Editing a nanobody against a bacterial FabA/FabZ dehydratase

An exposed patch of mixed chemistry asks a binder to cover greasy side chains while replacing the hydrogen bonds that nearby polar groups made with water. This site on a bacterial beta-hydroxyacyl-(acyl-carrier-protein) dehydratase, FabA/FabZ, posed that problem: a loop bearing aspartate, proline, leucines and methionine lay beside strands carrying both charged and neutral residues.

The target sequence: MDPLKQALELLPHGPEFRFLDRLVSLEPGQRGSGEYTVRGDESFLHGHFPGRPLFPGVLLVEAAAQLAGTVAQSDPLLMPLPGLKLTALRSVKILGTARPGEVIHLEARITGRMGNLVQAEGTARVNGEPRSSRGNGSCERKGGDARRVDAQRRSSGDSGGVRV

The starting nanobody: QVQLVESGGGLVQPGGSLRLSCAASGFTFSSYIMGWFRQDPGKEREFVAALSADGDRAAYADSVKGRFTISRDNAKNTLYLQMNNPKPEDTAVYYCARLRPGGYYVDSEFYDYWGQGTQVTVSS

Here is the predicted structure of the unmutated complex.
């Protein structure tokens, strides 16, 4: 199995909420890059905006977080964490958006782990320009029972960790 | 008292090999993730490799993957770094370190004890 395809299978999201089509590069547990092509038929584009479909800026952040989660769960030393959820966003800046037919290029880097918590930075770019990168944001989510080791992941543009 | 003592450094030719050792004492060695870092003068310590407590899982910096192998012998309380096909850019002081439980093995700030270091020089 292609290691990049194998790592991509770690994403728990179903197709309607999956914003990572493929991995381009992967240093397992450390950093990676990937892509999502805005098709134009995504259900949320009907309402965002009627007659003028634009990929929602908040979903650019989600896409980067999905990549960050994939990178974290591919770690060759640490076991995958059950119930990994996005819990915090820090210093997020949304500088633009993507249109149908455009390819969103994603990058993510793991910046820290503390027990069951994962911190990462991420960016999304279209045509080499940042569209939802930049900034430090935190959003923390916990899942699982009280004795499970649960990871919390988040996406931030360019700097600022997600500490959970 | 926790101690980590590196040995086995020295001069090596490009394409050769060298094996570093780290003798551990003062703690239950088999319970800890251990790491190797390296440092050029005037720079921050750089992650090289980390190894799970039982020795079965390893992570490497991309710059050394495929050339270096981290291993341990828990019966001898010793951590190893096998350096094959070293390059001039691998020249550095190499440090053995113990990871705080739950810490991120790539980040040197999560390591609570460090050895004194051993110099590795790869001739150009």
């Amino acid at each position: 199995m292609d290691p990049l395809k194998q790592a991509l299978e770690l994403l728990p999201h179903g197709p309607e909420f999956r914003f990572l089509d493929r991995l381009v590069s992967l240093e397992p547990g450390q950093r990676g890059s990937g892509e999502y092509t805005v098709r134009g038929d995504e259900s949320f584009l009907h309402g965002h905006f009627p007659g003028r479909p634009l990929f929602p800026g908040v979903l650019l952040v989600e896409a980067a977080a999905q990549l960050a989660g994939t990178v974290a769960q591919s770690d060759p030393l640490l076991m995958p964490l059950p119930g990994l959820k996005l819990t915090a966003l820090r210093s997020v800046k949304i500088l633009g958006t993507a249109r149908p037919g455009e390819v969103i290029h994603l990058e993510a880097r793991i910046t820290g782990r503390m027990g069951n918590l994962v911190q990462a930075e991420g960016t999304a770019r279209v045509n080499g320009e940042p569209r939802s990168s930049r900034g430090n944001g935190s959003c923390e989510r916990k899942g699982g029972d009280a004795r499970r080791v649960d990871a919390q992941r988040r996406s931030s543009g360019d700097s600022g960790g997600v500490r959970v | 008292q926790v101690q980590l003592v590196e040995s086995g450094g020295g001069l090596v030719q490009p394409g050769g090999s060298l094996r570093l050792s780290c003798a551990a004492s003062g703690f239950t060695f088999s319970s800890y993730i251990m790491g190797w870092f390296r440092q050029d003068p005037g720079k921050e310590r750089e992650f090289v490799a980390a190894l799970s407590a039982d020795g079965d899982r390893a992570a490497y910096a991309d710059s050394v993957k495929g050339r270096f192998t981290i291993s341990r012998d828990n019966a001898k309380n010793t951590l190893y770094l096998q350096m094959n096909n070293p390059k001039p850019e691998d020249t550095a002081v190499y440090y053995c370190a113990r990871l705080r439980p739950g810490g991120y093995y790539v980040d040197s700030e999560f390591y609570d004890y460090w050895g004194q270091g051993t110099q590795v020089t790869v001739s150009s």

All structures were computer models, and all binding effects were predicted from them rather than measured. Numbering is sequential along each chain, not by an antibody scheme. Each design was made from, and compared with, the best so far, called the template.

Design 1 made L51S/V106R/D107S in the starting nanobody. In CDR2, L51 grazed target L77; in CDR3, V106 rested against target Q30 and D107 had no steady partner. Predicted binding improved, and this became the template. R106 added a hydrogen bond to Q30, although binder D62 and Y104 lost some packing. The new bond may have helped, but no edit was isolated.

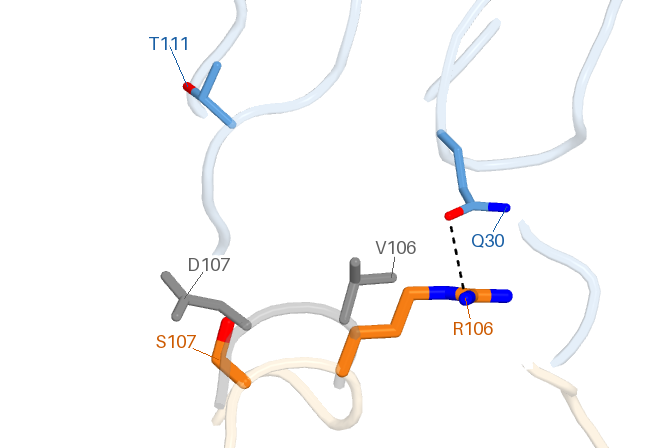
V106R/D107S near target Q30 and T111, with old side chains gray, new ones orange and target residues blue. Dashes in these pictures mark polar contacts in a single prediction; the discussion ignores those that don't recur across predictions.

Design 2 tried Y104D, replacing a CDR3 ring that lay against target R113. Predicted binding was reduced. The variant could not be placed reliably, so lost ring packing is only a possible explanation.

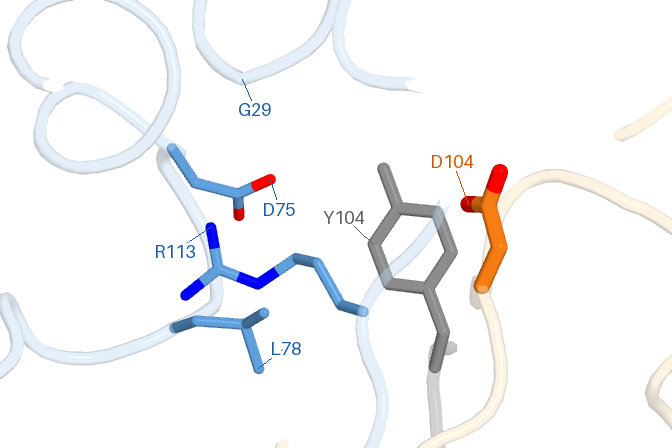
Y104D with target G29, D75, L78 and R113.

Design 3 introduced S107K where the serine had no lasting target contact. It reduced predicted binding. No dependable pose emerged, leaving the cause unexplained.

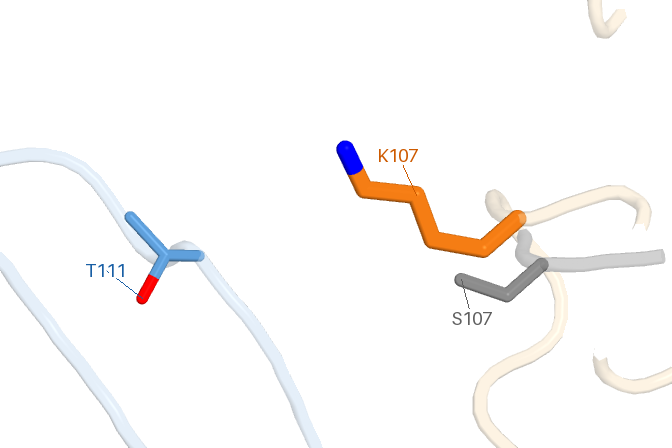
S107K beside target T111.

Design 4 combined S51N/Y105W/R106T. Binder S51 brushed target L77, R106 hydrogen-bonded to target Q30, and CDR3's Y105 bonded to target D75 while packing against D75, L77 and L78. Predicted binding was greatly reduced, and the pose was uncertain. Tryptophan is bulkier than tyrosine and lacks its hydroxyl, but any of the edits could have been responsible.

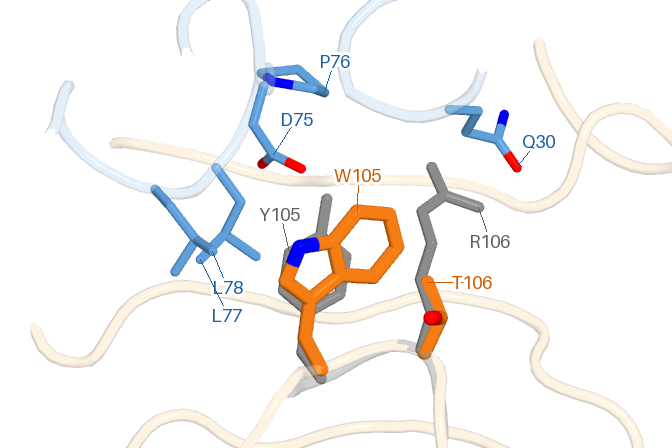
Y105W/R106T laid onto the template's pose, with target Q30 and D75 through L78.

Design 5, A59L, enlarged a CDR2 alanine that sat against target L77. The result was a large reduction in predicted binding. No reliable arrangement was found; perhaps a space suited to a methyl group could not take leucine.

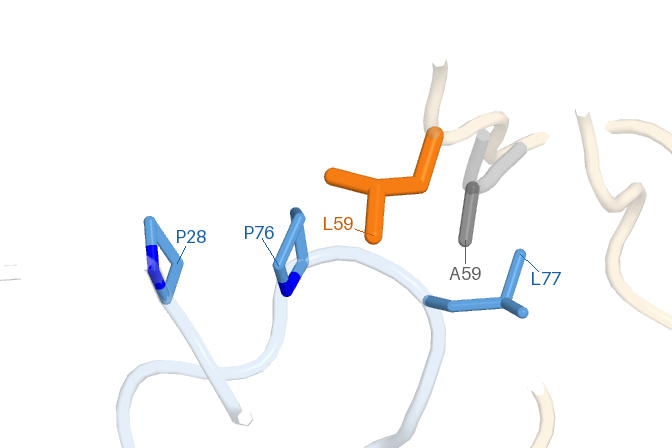
A59L with target P28, P76 and L77.

Design 6 carried R57F/G102L/R106N. In CDR2, R57 hydrogen-bonded to the target backbone at L77 and L78 and lay against L77 and M79. In CDR3, G102 shared a backbone hydrogen bond with target G115, and R106 bonded to target Q30. Predicted binding was sharply reduced, with no trustworthy pose. Phenylalanine cannot supply arginine's side-chain hydrogen bonds, though the other edits may also have mattered.

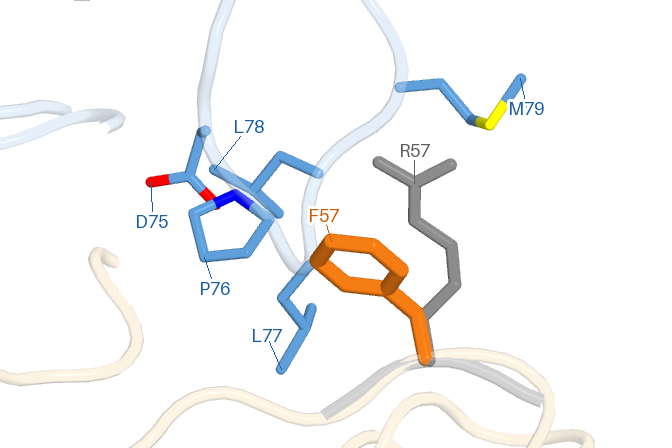
R57F laid onto the template's pose, with target D75 through M79.

Design 7 made G102D alone, at the glycine whose backbone paired with target G115. Predicted binding improved, making this the template. D102 kept the backbone bond and also packed against G115, while binder S52 gained contact with target L77. The aspartate probably helped by adding contact surface, since no salt bridge appeared.

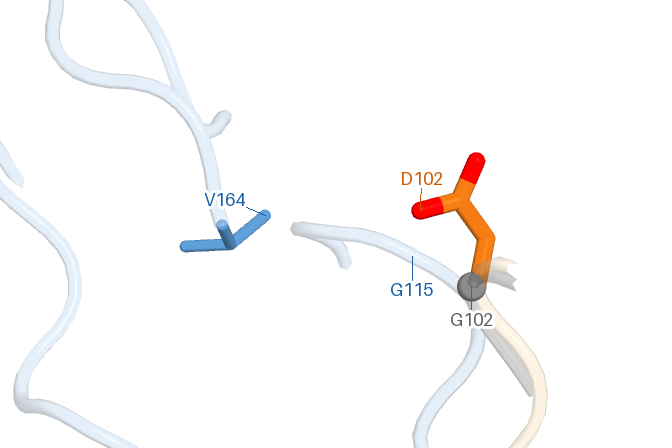
G102D with target G115 and V164.

Design 8 combined A58T/Y104D/S107K. CDR2's A58 skimmed target P76 and L77, Y104 leaned on target R113, and S107 lacked a steady partner. Predicted binding was reduced. D104 and K107 nevertheless hydrogen-bonded to the target backbone at R113 and T111, respectively, and binder R106 traded its bond to target Q30 for a salt bridge with target D75. The new polar contacts may not have repaid what was lost.

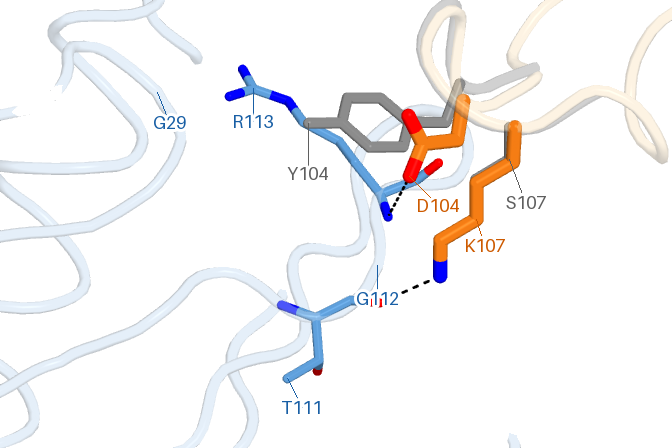
Y104D/S107K with target G29, T111, G112 and R113.

Design 9, Y104E, put glutamate in place of the ring against target R113. This reduced predicted binding. E104 hardly reached R113, and binder R106 again switched its bond from target Q30 to D75. An acid near an arginine was apparently no automatic substitute for packing.

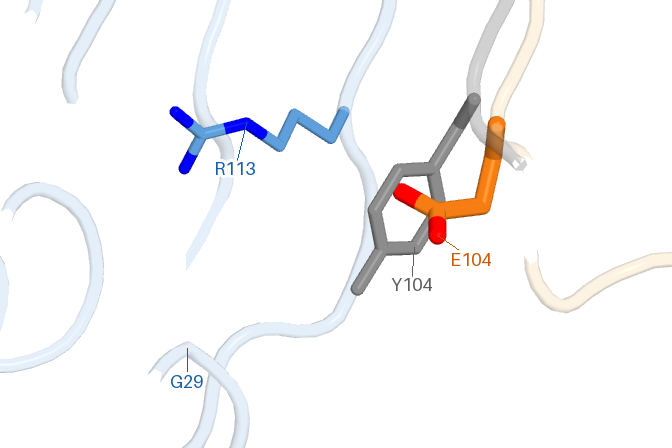
Y104E with target G29 and R113.

Design 10 applied S107K to the template containing D102, where the serine still had no steady contact. Predicted binding was essentially unchanged, and the edit was not kept. K107 only grazed target T111, probably too lightly to matter.

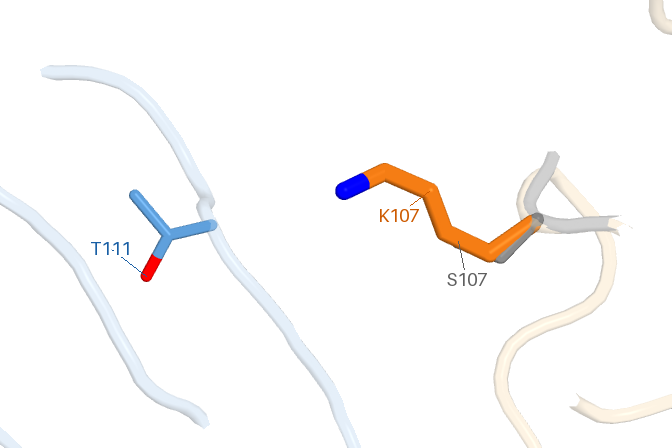
S107K near target T111.

Design 11 made Y104D on that same template, removing the ring from target R113. Predicted binding was reduced. D104 still packed against R113 but formed no hydrogen bond to it, and binder R106 once more exchanged its Q30 bond for the D75 salt bridge. Either the smaller side chain or that rearrangement could have been costly.

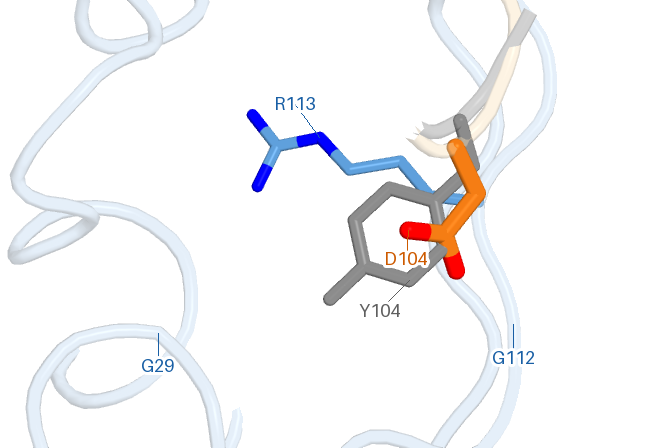
Y104D with target G29, G112 and R113.

Design 12 joined D56G/A58T/Y104D. CDR2's D56 had no steady target contact, A58 brushed target P76 and L77, and Y104 rested on target R113. Predicted binding improved, and all three edits entered the template. D104 hydrogen-bonded to the R113 backbone and packed against target R113 and M114. Binder R106 did not switch to target D75, although S52 lost its packing on target L77. Comparison with design 11 pointed to the CDR2 edits, yet their own contacts were unchanged. Removing a charge or freeing the backbone at position 56 may have acted indirectly.

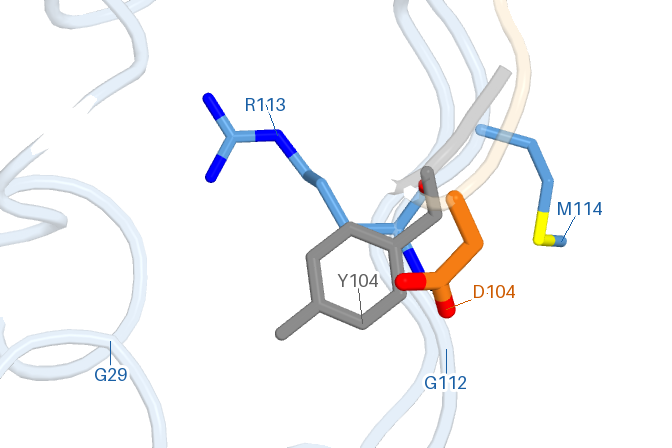
Y104D with target G29, G112, R113 and M114.

Design 13 added S107K to this template, again replacing a serine with no steady partner. Predicted binding improved, and the lysine was carried forward. K107 hydrogen-bonded to the backbone of target T111, and binder S52 regained target L77. The same edit had earlier been harmful or neutral, so lysine's reach seemed useful only in suitable surroundings. This sequence differed from design 8 only by D56G, which isolated a benefit from that edit in this background.

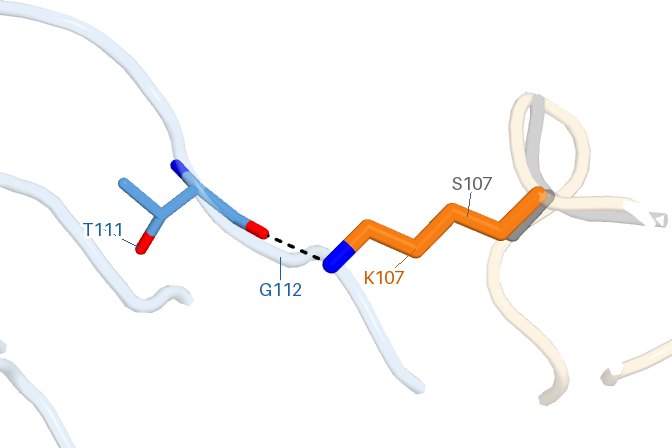
S107K with target T111 and G112.

Design 14 made I33M/S52T/D104S. CDR1's I33 and CDR2's S52 both touched target L77, while D104 lay along target G112, R113 and M114 and bonded to the R113 backbone. Predicted binding was greatly reduced. The model offered no reliable placement, leaving both crowding around L77 and loss of the aspartate as possible causes.

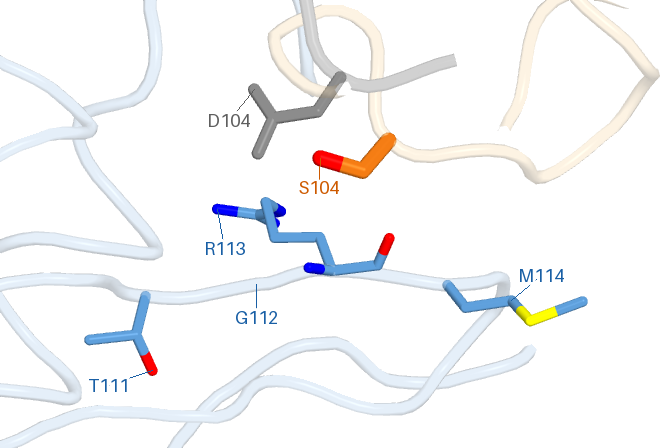
D104S with target T111 through M114.

Design 15 tried R57V/Y105F/F110L. Binder R57 bonded to the target backbone at D75, L77 and L78, Y105 bonded to D75, and CDR3's F110 covered target M114. A large reduction in predicted binding followed, and the pose was unresolved. The edits removed hydrogen-bond donors and an aromatic ring together, so their separate costs remained unknown.

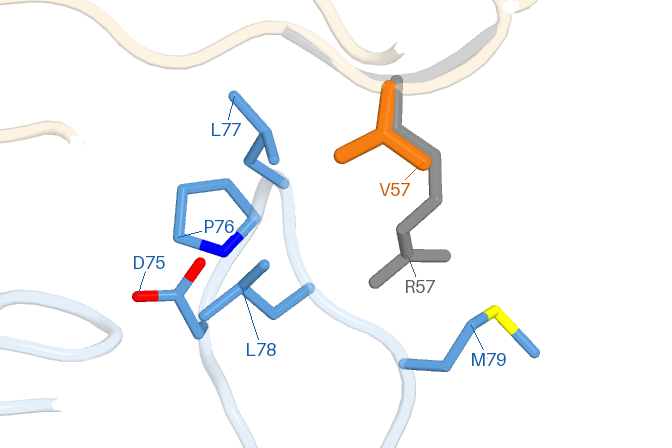
R57V laid onto the template's pose, with target D75 through M79.

Design 16 made D104S alone, at the aspartate lying along target G112, R113 and M114. Predicted binding was strongly reduced. S104 made a backbone-to-backbone bond with R113 but lost the packing, and binder S52 lost its contact with target L77. Serine may have been too small, or the negative charge may have mattered, though charge alone had not sufficed earlier. This edit could by itself have accounted for design 14's result.

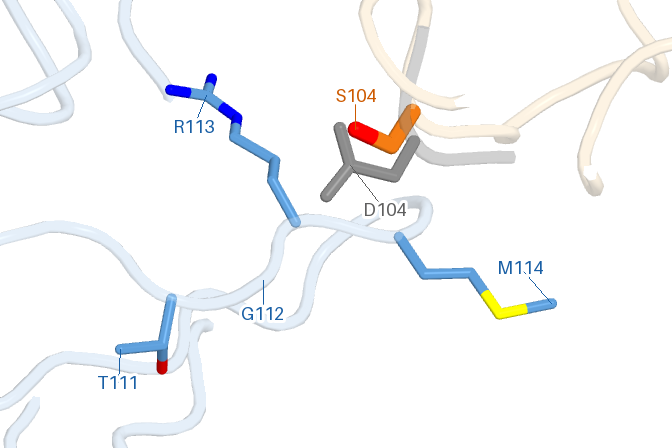
D104S beside target T111, G112, R113 and M114.

The best overall was design 13, with predicted binding greatly improved over the start. Relative to the starting nanobody, it carried L51S/D56G/A58T/G102D/Y104D/V106R/D107K, and its interface was modelled with confidence.

Its sequence: QVQLVESGGGLVQPGGSLRLSCAASGFTFSSYIMGWFRQDPGKEREFVAASSADGGRTAYADSVKGRFTISRDNAKNTLYLQMNNPKPEDTAVYYCARLRPDGDYRKSEFYDYWGQGTQVTVSS

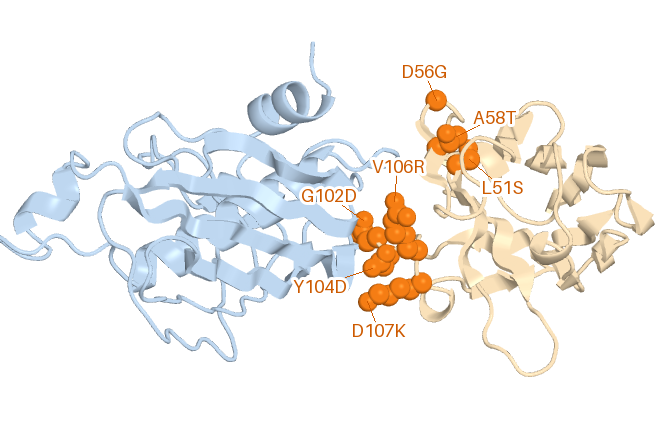
The whole final complex, with the target pale blue, the binder pale orange and side chains that differ from the start as orange spheres.

At the target's loop, the predictions favored surrounding L77 with binder I33, S52, R57, A59 and Y105. Position 59 was better small, while arginine at 57 and tyrosine at 105 combined packing with hydrogen bonding. Replacements at 33, 52, 57, 105 and 110 fared poorly, but were tried only alongside other edits, so the case for each original residue is less certain.

Along the target stretch from T111 to G115, the predictions favored hydrogen bonds to the backbone supported by close packing: binder D102 at G115, D104 at R113 and K107 at T111, with F110 against M114 and R106 against nearby target Q30. D104 and K107 appeared in improved designs only alongside G56 and T58, so they are best carried as a set. The predictions argued against bulk at 59, serine or glutamate at 104 in the backgrounds tried, and assuming that a new salt bridge, or an edit useful in one template, will help in another.